# Mutating a minibinder against a Physalacriaceae glycopeptide

The target is a glycopeptide from Physalacriaceae.

Target sequence: MLAKALLFVAFTALGSLPYAQAESHTVKMINQCGTGTPTLSQNFIVLSTGADYTATGPFESAIAWLETDDCGFNGRYCTIVEITLKNPTAPGAGSSVDLSIIEPNNVFNVPASFSYINGCKGEGKSCYSSDCPDAFHVATDWDALVQCEDDDAGIIVTFC

Starting minibinder: SIKKLEKKIEKLREEHAEAMEGLERRLIKQMKLELSHIKSDEEREEKREEMLEKIEEFLEEMAEVAPELFDEHVEKLEEDFAENGDDDD

Structure prediction before any mutation:
Amino acid sequence: MLAKALLFVAFTALGSLPYAQAESHTVKMINQCGTGTPTLSQNFIVLSTGADYTATGPFESAIAWLETDDCGFNGRYCTIVEITLKNPTAPGAGSSVDLSIIEPNNVFNVPASFSYINGCKGEGKSCYSSDCPDAFHVATDWDALVQCEDDDAGIIVTFC
Amino acid sequence: SIKKLEKKIEKLREEHAEAMEGLERRLIKQMKLELSHIKSDEEREEKREEMLEKIEEFLEEMAEVAPELFDEHVEKLEEDFAENGDDDD
């Protein structure tokens, strides 16, 4: 004769919503030049011609420029912004952004600047002339580079 | 003229080769930046070898897709040339 085994079930965990956010990074481009097309590319593929772009996961070795009639393929002959946005896995392995006009591949075409958002807010650099001090002119101009070790950092790139 | 189109295609081929070199330079720049934060000579050299191997593998993958991207760009150039009826002397 077996009777009983009643479980008092109180199911009170309704609406428990564990969530995790994946690593993400946003690039915004603002064109104040009145002409030209803001362009973001990675690995030779255009990802945006002006719209905000959000990557999920590490976003490495991308470039942005303002496309004008004098630009060649992939921003050649134009000022480029070199963009790596990633969460650091070790000290110094986070985000890094710079302006670059290393000849003969790149030359100054329009003023450009960048500023970090959602991490290292407001840190950035600008280049308003072909001899600006805050861009790479040769491969060893390391002072032109701005690192950010904050998670999920993004940037705003402004042309003119 | 057909010669003008051929010259534009050859210039485009050179620009694609230079774009691949640019990608390599940016990857190596990022590697050098990260290595500069490692103080141990032995640890830094070990990491350098690891990162160079990954960069080489990635560049090999990109070299496999680059011909398709070049062909697409040539097709657009040929369409533009046909539409504009280039008669320059």

All structures and binding effects here are computed predictions, not measurements.

## A19M and R25N

Both mutations sit in binder helix 1, where Ala19 rests against target Phe44 and Phe73, and Arg25 grazes target Asn105. The result is a large predicted loss, and the mutant cannot be placed reliably on the target. Methionine may be too long for the space beside those rings, though its effect cannot be separated from that of R25N.

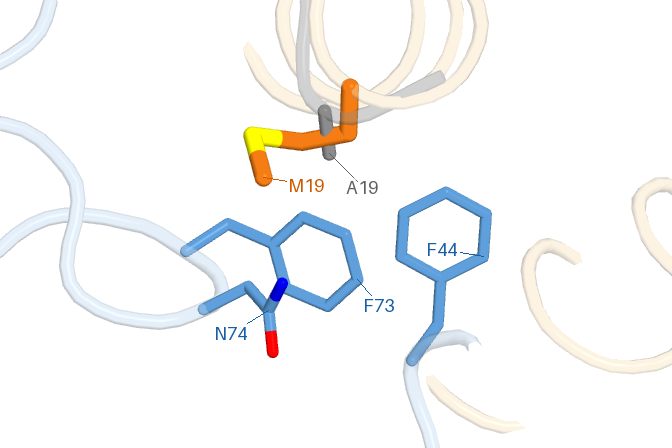
A19M beside target Phe44, Phe73 and Asn74, with the old side chain gray, the new one orange and target residues blue. Dashes in these pictures mark polar contacts in a single prediction; the discussion ignores those that don't recur across predictions.

## R26N and L33F

Further along helix 1, binder Arg26 lies against target Ile63 and Glu82, while binder Leu33 meets target Leu145 and Gln147. This mutant ranks far worse than the starting design and has no dependable bound model. Losing a positive charge near Glu82 could be responsible, as could forcing a rigid ring into leucine's place.

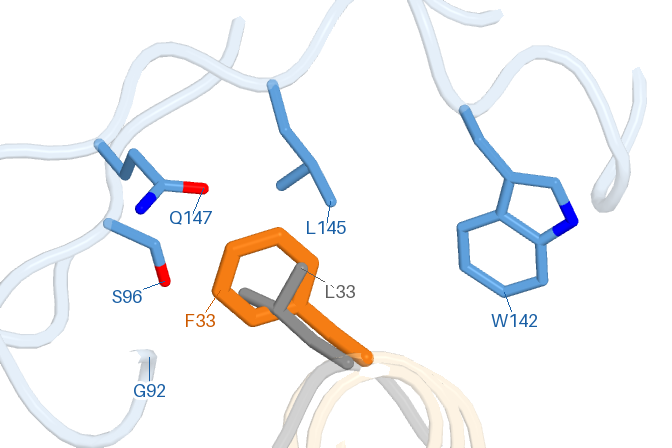
L33F with target Trp142, Leu145 and Gln147.

## A66N

Binder Ala66, in helix 2, makes no consistent contact with the target. Asparagine here is predicted to boost binding. The new side chain reaches target Phe44, and binder Lys29 picks up target Leu145. The extra length probably lets helix 2 cover more of the Phe44 ring. A66N joins the baseline.

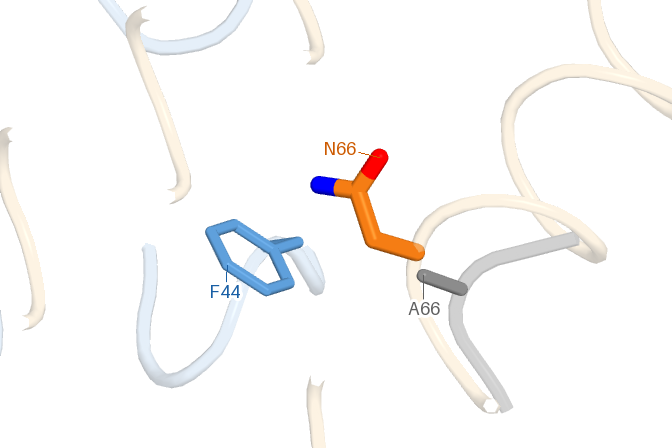
A66N next to target Phe44.

## E34Q and L69F

Binder Glu34 in helix 1 forms a salt bridge with target Lys86 and touches Ala93. In helix 2, binder Leu69 sits against target Phe44 and Ile45. Together, the mutations give a large predicted loss.

Gln34 keeps Ala93 but loses the salt bridge, and Phe69 makes no lasting contact. Elsewhere, binder His16 and His73 leave target Phe73, binder Leu33 trades target Gln147 for Trp142, and binder Arg25 gains target Ile102. Either the missing charge or the bulkier ring may have shifted the interface.

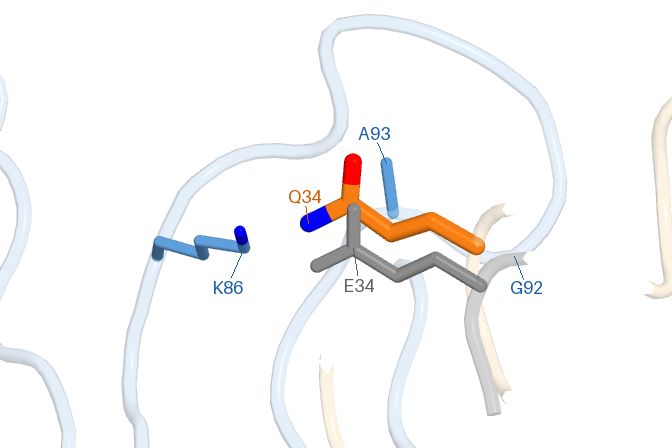
E34Q with target Lys86, Gly92 and Ala93.

## Q30I

Binder Gln30, in helix 1, leans on target Thr84 and hydrogen-bonds to Ser96. The isoleucine mutant ranks far worse, and no convincing complex emerges. A likely reason is that a bulky, wholly nonpolar side chain suits this hydroxyl-bearing patch poorly.

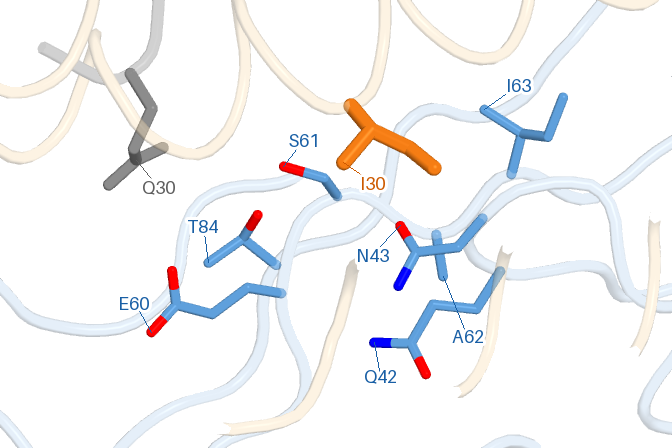
Q30I overlaid on the baseline pose, with target residues including Ser61, Ile63 and Thr84.

## F58H and H73N

In helix 2, binder Phe58 contacts target Asn43, and binder His73 contacts target Phe73. The pair brings a predicted gain.

His58 now hydrogen-bonds to Asn43, while Asn73 only brushes Phe73. Binder Lys11 and Glu15 both reach target Tyr77, and Glu15 gives up its packing against Phe73. Offering the Asn43 amide a polar partner is a plausible benefit, but neither mutation is tested alone. Both join A66N in the baseline.

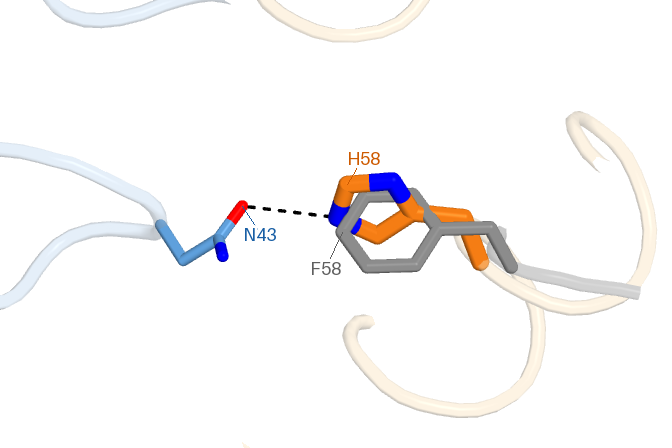
F58H beside target Asn43.

## H16Y

Binder His16, in helix 1, rests on target Phe73. Tyrosine is predicted to diminish binding. It still meets Phe73, and binder Lys29 gains target Phe136, but binder Lys11 and Glu15 lose target Tyr77. The larger ring may nudge this end of the helix out of position.

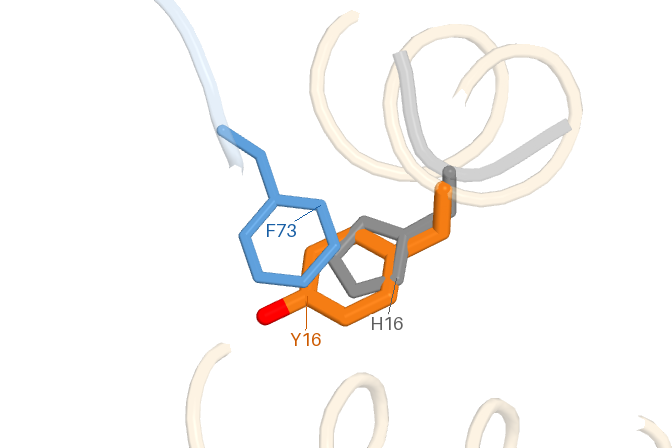
H16Y beside target Phe73.

## Q30K and E34A

This mutant replaces binder Gln30, which contacts target Thr84 and Ser96, and binder Glu34, which contacts target Lys86 and Ala93. The predicted loss is large, with no trustworthy binding geometry. Adding a positive charge near Lys86 while removing its acidic partner could be unfavorable, but each mutation's share is unknown.

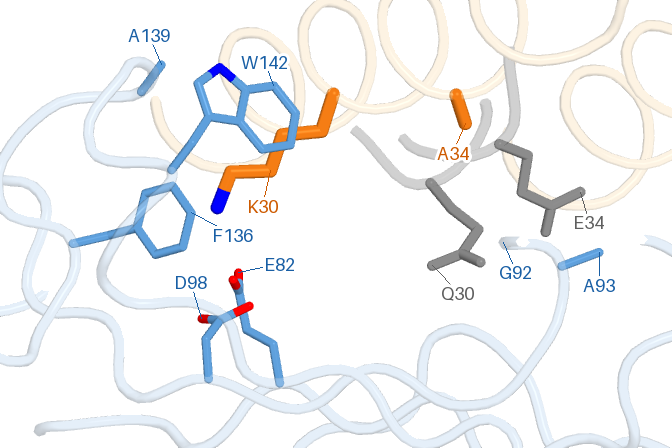
Q30K and E34A overlaid on the baseline pose, with target residues including Glu82, Ala93, Asp98 and Trp142.

## Q30T

Here binder Gln30, the partner of target Thr84 and Ser96, becomes threonine. Predicted binding is essentially unchanged, and the baseline keeps glutamine.

Thr30 only skims Thr84 and lacks the Ser96 hydrogen bond, so that bond appears dispensable. Threonine branches at the same carbon as isoleucine, which suggests that Q30I suffers from its greater size or hydrophobicity more than from branching.

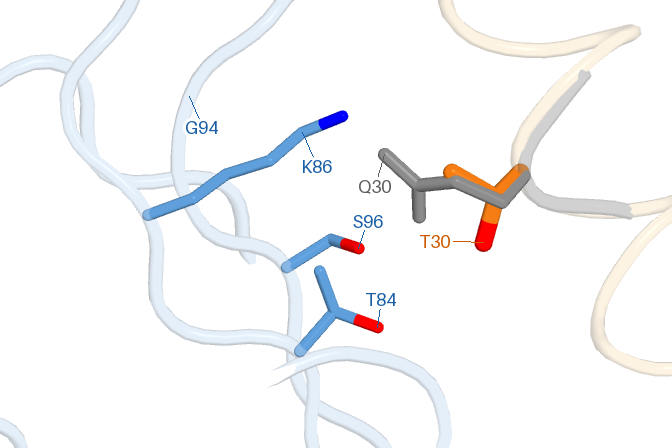
Q30T with target Thr84, Lys86, Gly94 and Ser96.

## A19L

The methyl group of binder Ala19 nestles against target Phe44 and Phe73. With leucine there, the design ranks worse. Leu19 touches both rings and adds target Asn74, while binder Glu15 loses target Tyr77. Although leucine generally suits aromatic neighbors, its bulk may prop the helix away from them here.

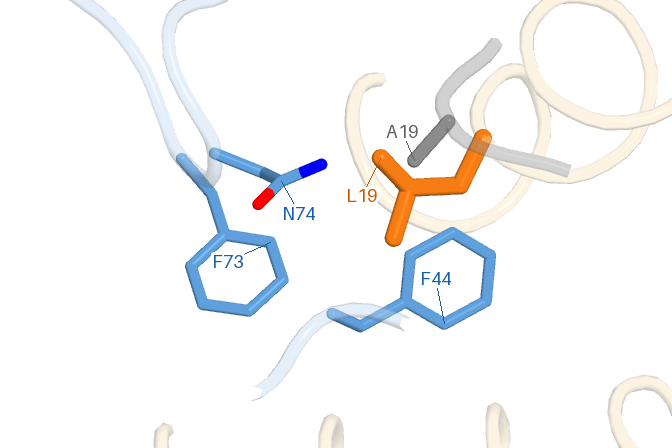
A19L with target Phe44, Phe73 and Asn74.

## A19G

Glycine removes the methyl that binder Ala19 presents to target Phe44 and Phe73. This is predicted to diminish binding sharply. Gly19 hardly reaches Phe44 and loses Phe73, while binder Lys11 and Glu18 stop packing against target Tyr77 and Asn105, respectively. Glycine probably leaves a gap and loosens the helix, so alanine looks like the best fit among the sizes tried.

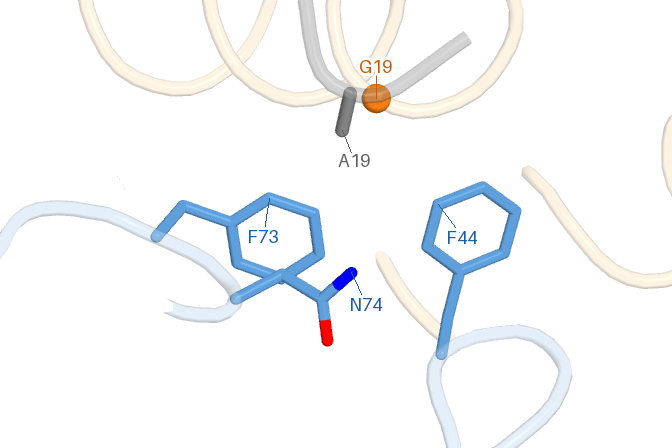
A19G with target Phe44, Phe73 and Asn74.

## H16F

Binder His16, against target Phe73, now becomes phenylalanine. The outcome is a predicted loss. As with tyrosine, the Phe73 contact survives while binder Lys11 and Glu15 part from target Tyr77. Tyrosine's hydroxyl is therefore unlikely to be the problem, and histidine's smaller, more polar ring seems preferable.

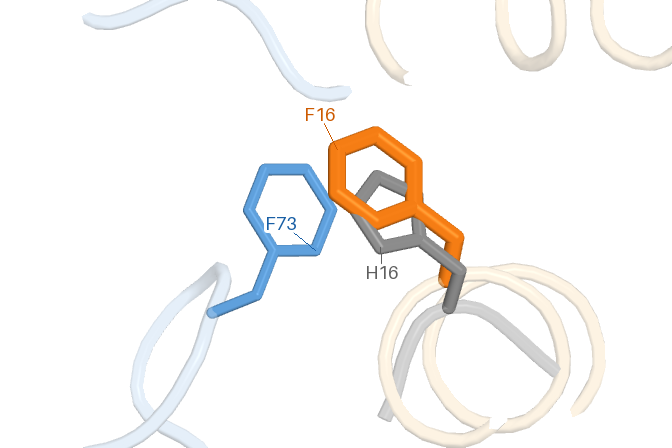
H16F beside target Phe73.

## L27Y and N66Y

Binder Leu27 in helix 1 lightly touches target Ser61, and binder Asn66 in helix 2 lies against target Phe44. The double tyrosine mutant ranks worse.

Tyr27 settles against target Glu60 and Ser61, and Tyr66 retains Phe44. However, binder Glu15 loses target Gly72 and Tyr77, and binder Lys11 also loses Tyr77. Accommodating one or both large rings may compromise the fit further away.

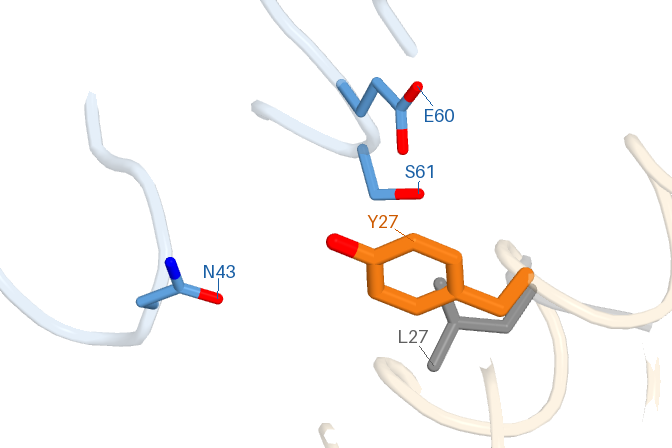
L27Y with target Asn43, Glu60 and Ser61.

## E15L

In helix 1, binder Glu15 contacts target Gly72, Arg76 and Tyr77 and hydrogen-bonds to the backbone of Phe73. Leucine produces a large predicted loss.

Leu15 touches only Phe73. Binder His16 moves from that ring to target Phe44, and binder Lys11 and Glu18 lose their packing with target Tyr77 and Asn105. Leucine's side chain can neither accept a hydrogen bond nor complement Arg76, which probably costs the helix its anchor on this loop.

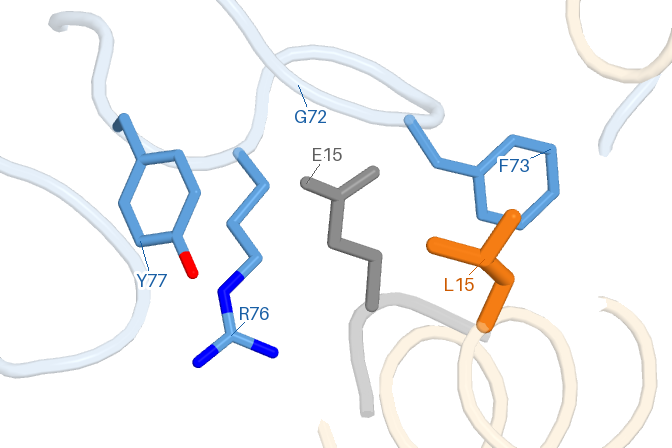
E15L with target Gly72, Phe73, Arg76 and Tyr77.

## E15D

Aspartate shortens binder Glu15 while preserving its charge beside target Gly72, Phe73, Arg76 and Tyr77. The mutant ranks about level with the baseline, so glutamate stays.

Asp15 keeps the Phe73 backbone hydrogen bond, rests against Phe73 and Arg76, and forms a salt bridge with Arg76. Neither it nor binder Lys11 contacts Tyr77. The carboxylate seems to matter more than its reach, and losing Tyr77 may not by itself explain the earlier predicted losses.

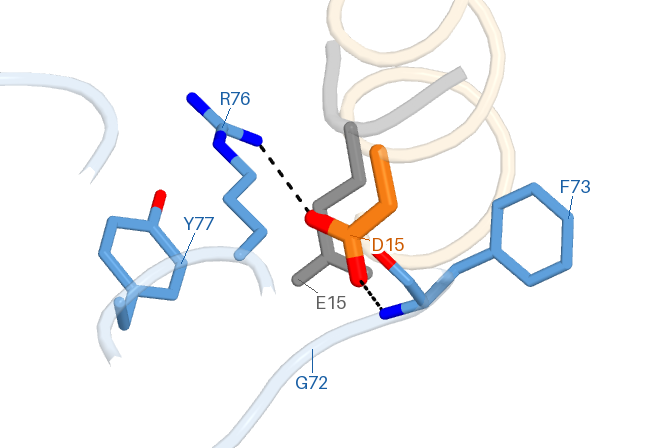
E15D with target Gly72, Phe73, Arg76 and Tyr77.

## R25V and H58P

In the current baseline, binder Arg25 forms a salt bridge with target Glu82, and binder His58 hydrogen-bonds to target Asn43. These mutations are predicted to diminish binding greatly, leaving the bound arrangement uncertain. Neither new side chain can make the old polar interaction, and proline may also distort helix 2. Either change could account for the result.

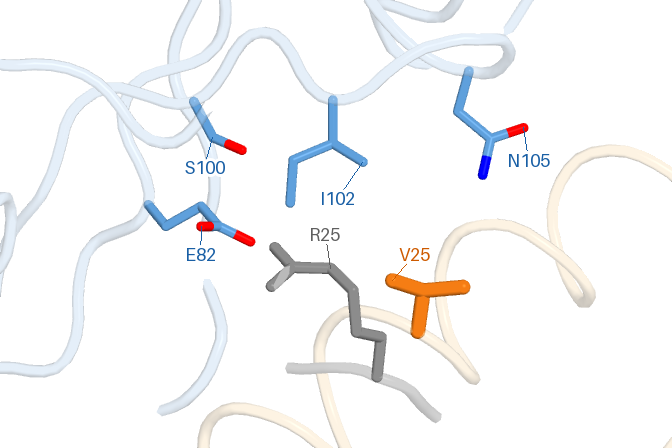
R25V with target Glu82, Ser100, Ile102 and Asn105.

## K11E and R26E

These mutations reverse charges in helix 1, where binder Lys11 touches target Tyr77 and binder Arg26 meets target Ile63 and Glu82. The mutant ranks far worse and finds no reliable placement. Repulsion between Glu26 and the target's Glu82 is plausible, although K11E may contribute too.

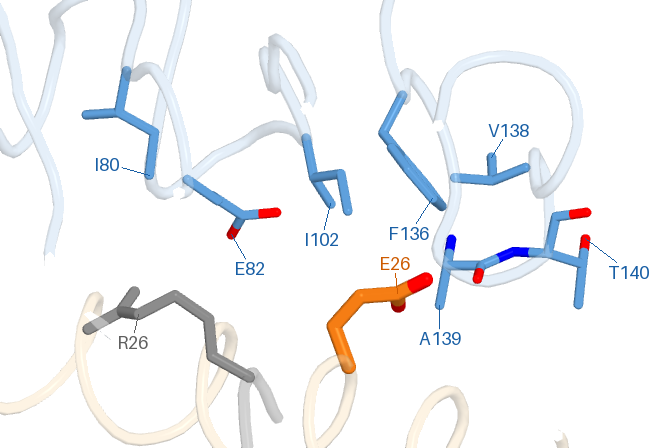
R26E overlaid on the baseline pose, with target residues including Ile80, Glu82, Ile102 and Phe136.

## The design with F58H, A66N and H73N

The best design overall carries F58H, A66N and H73N, all in helix 2. It ranks better than the start, and its interface is predicted with confidence.

Final sequence: SIKKLEKKIEKLREEHAEAMEGLERRLIKQMKLELSHIKSDEEREEKREEMLEKIEEHLEEMAEVNPELFDENVEKLEEDFAENGDDDD

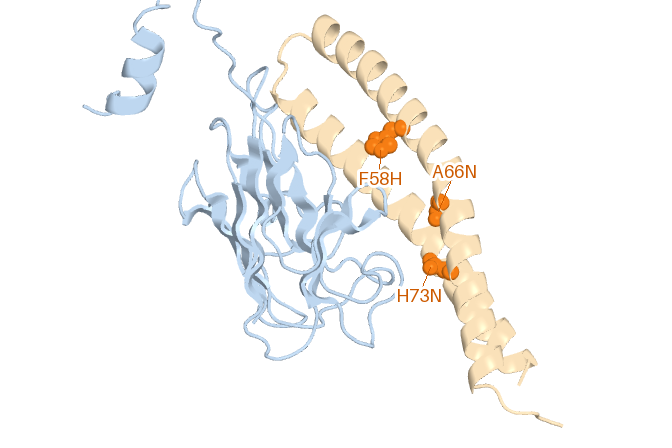
The whole final complex, with the target pale blue, the binder pale orange and the side chains changed by F58H, A66N and H73N as orange spheres.

## What this target wants from a binder

The predictions favor a close fit around target Phe44 and Phe73. Binder position 19 does best with alanine and position 16 with histidine, while binder Met20, Leu23, Met62, Asn66 and Leu69 surround Phe44. Of the retained mutations, only A66N shows a predicted gain alone, and His58 and Asn73 are supported as a pair.

Along helix 1, they favor an acidic side chain at position 15 for the target's Phe73 backbone and Arg76, and a neutral polar one, glutamine or threonine, at 30. The best model also places binder Arg25, Arg26 and Lys29 at the acidic patch of target Glu82 and Asp98, binder Leu33 against target Leu145, and binder Glu34 opposite target Lys86. Support for those positions is less direct, coming from modelled contacts and paired mutations.

The predictions argue against glycine or added bulk at 19, larger aromatic rings at 16, and hydrophobic replacements at 15 or 30. More tentatively, they disfavor proline within helix 2 and removing or reversing the charges that complement the target.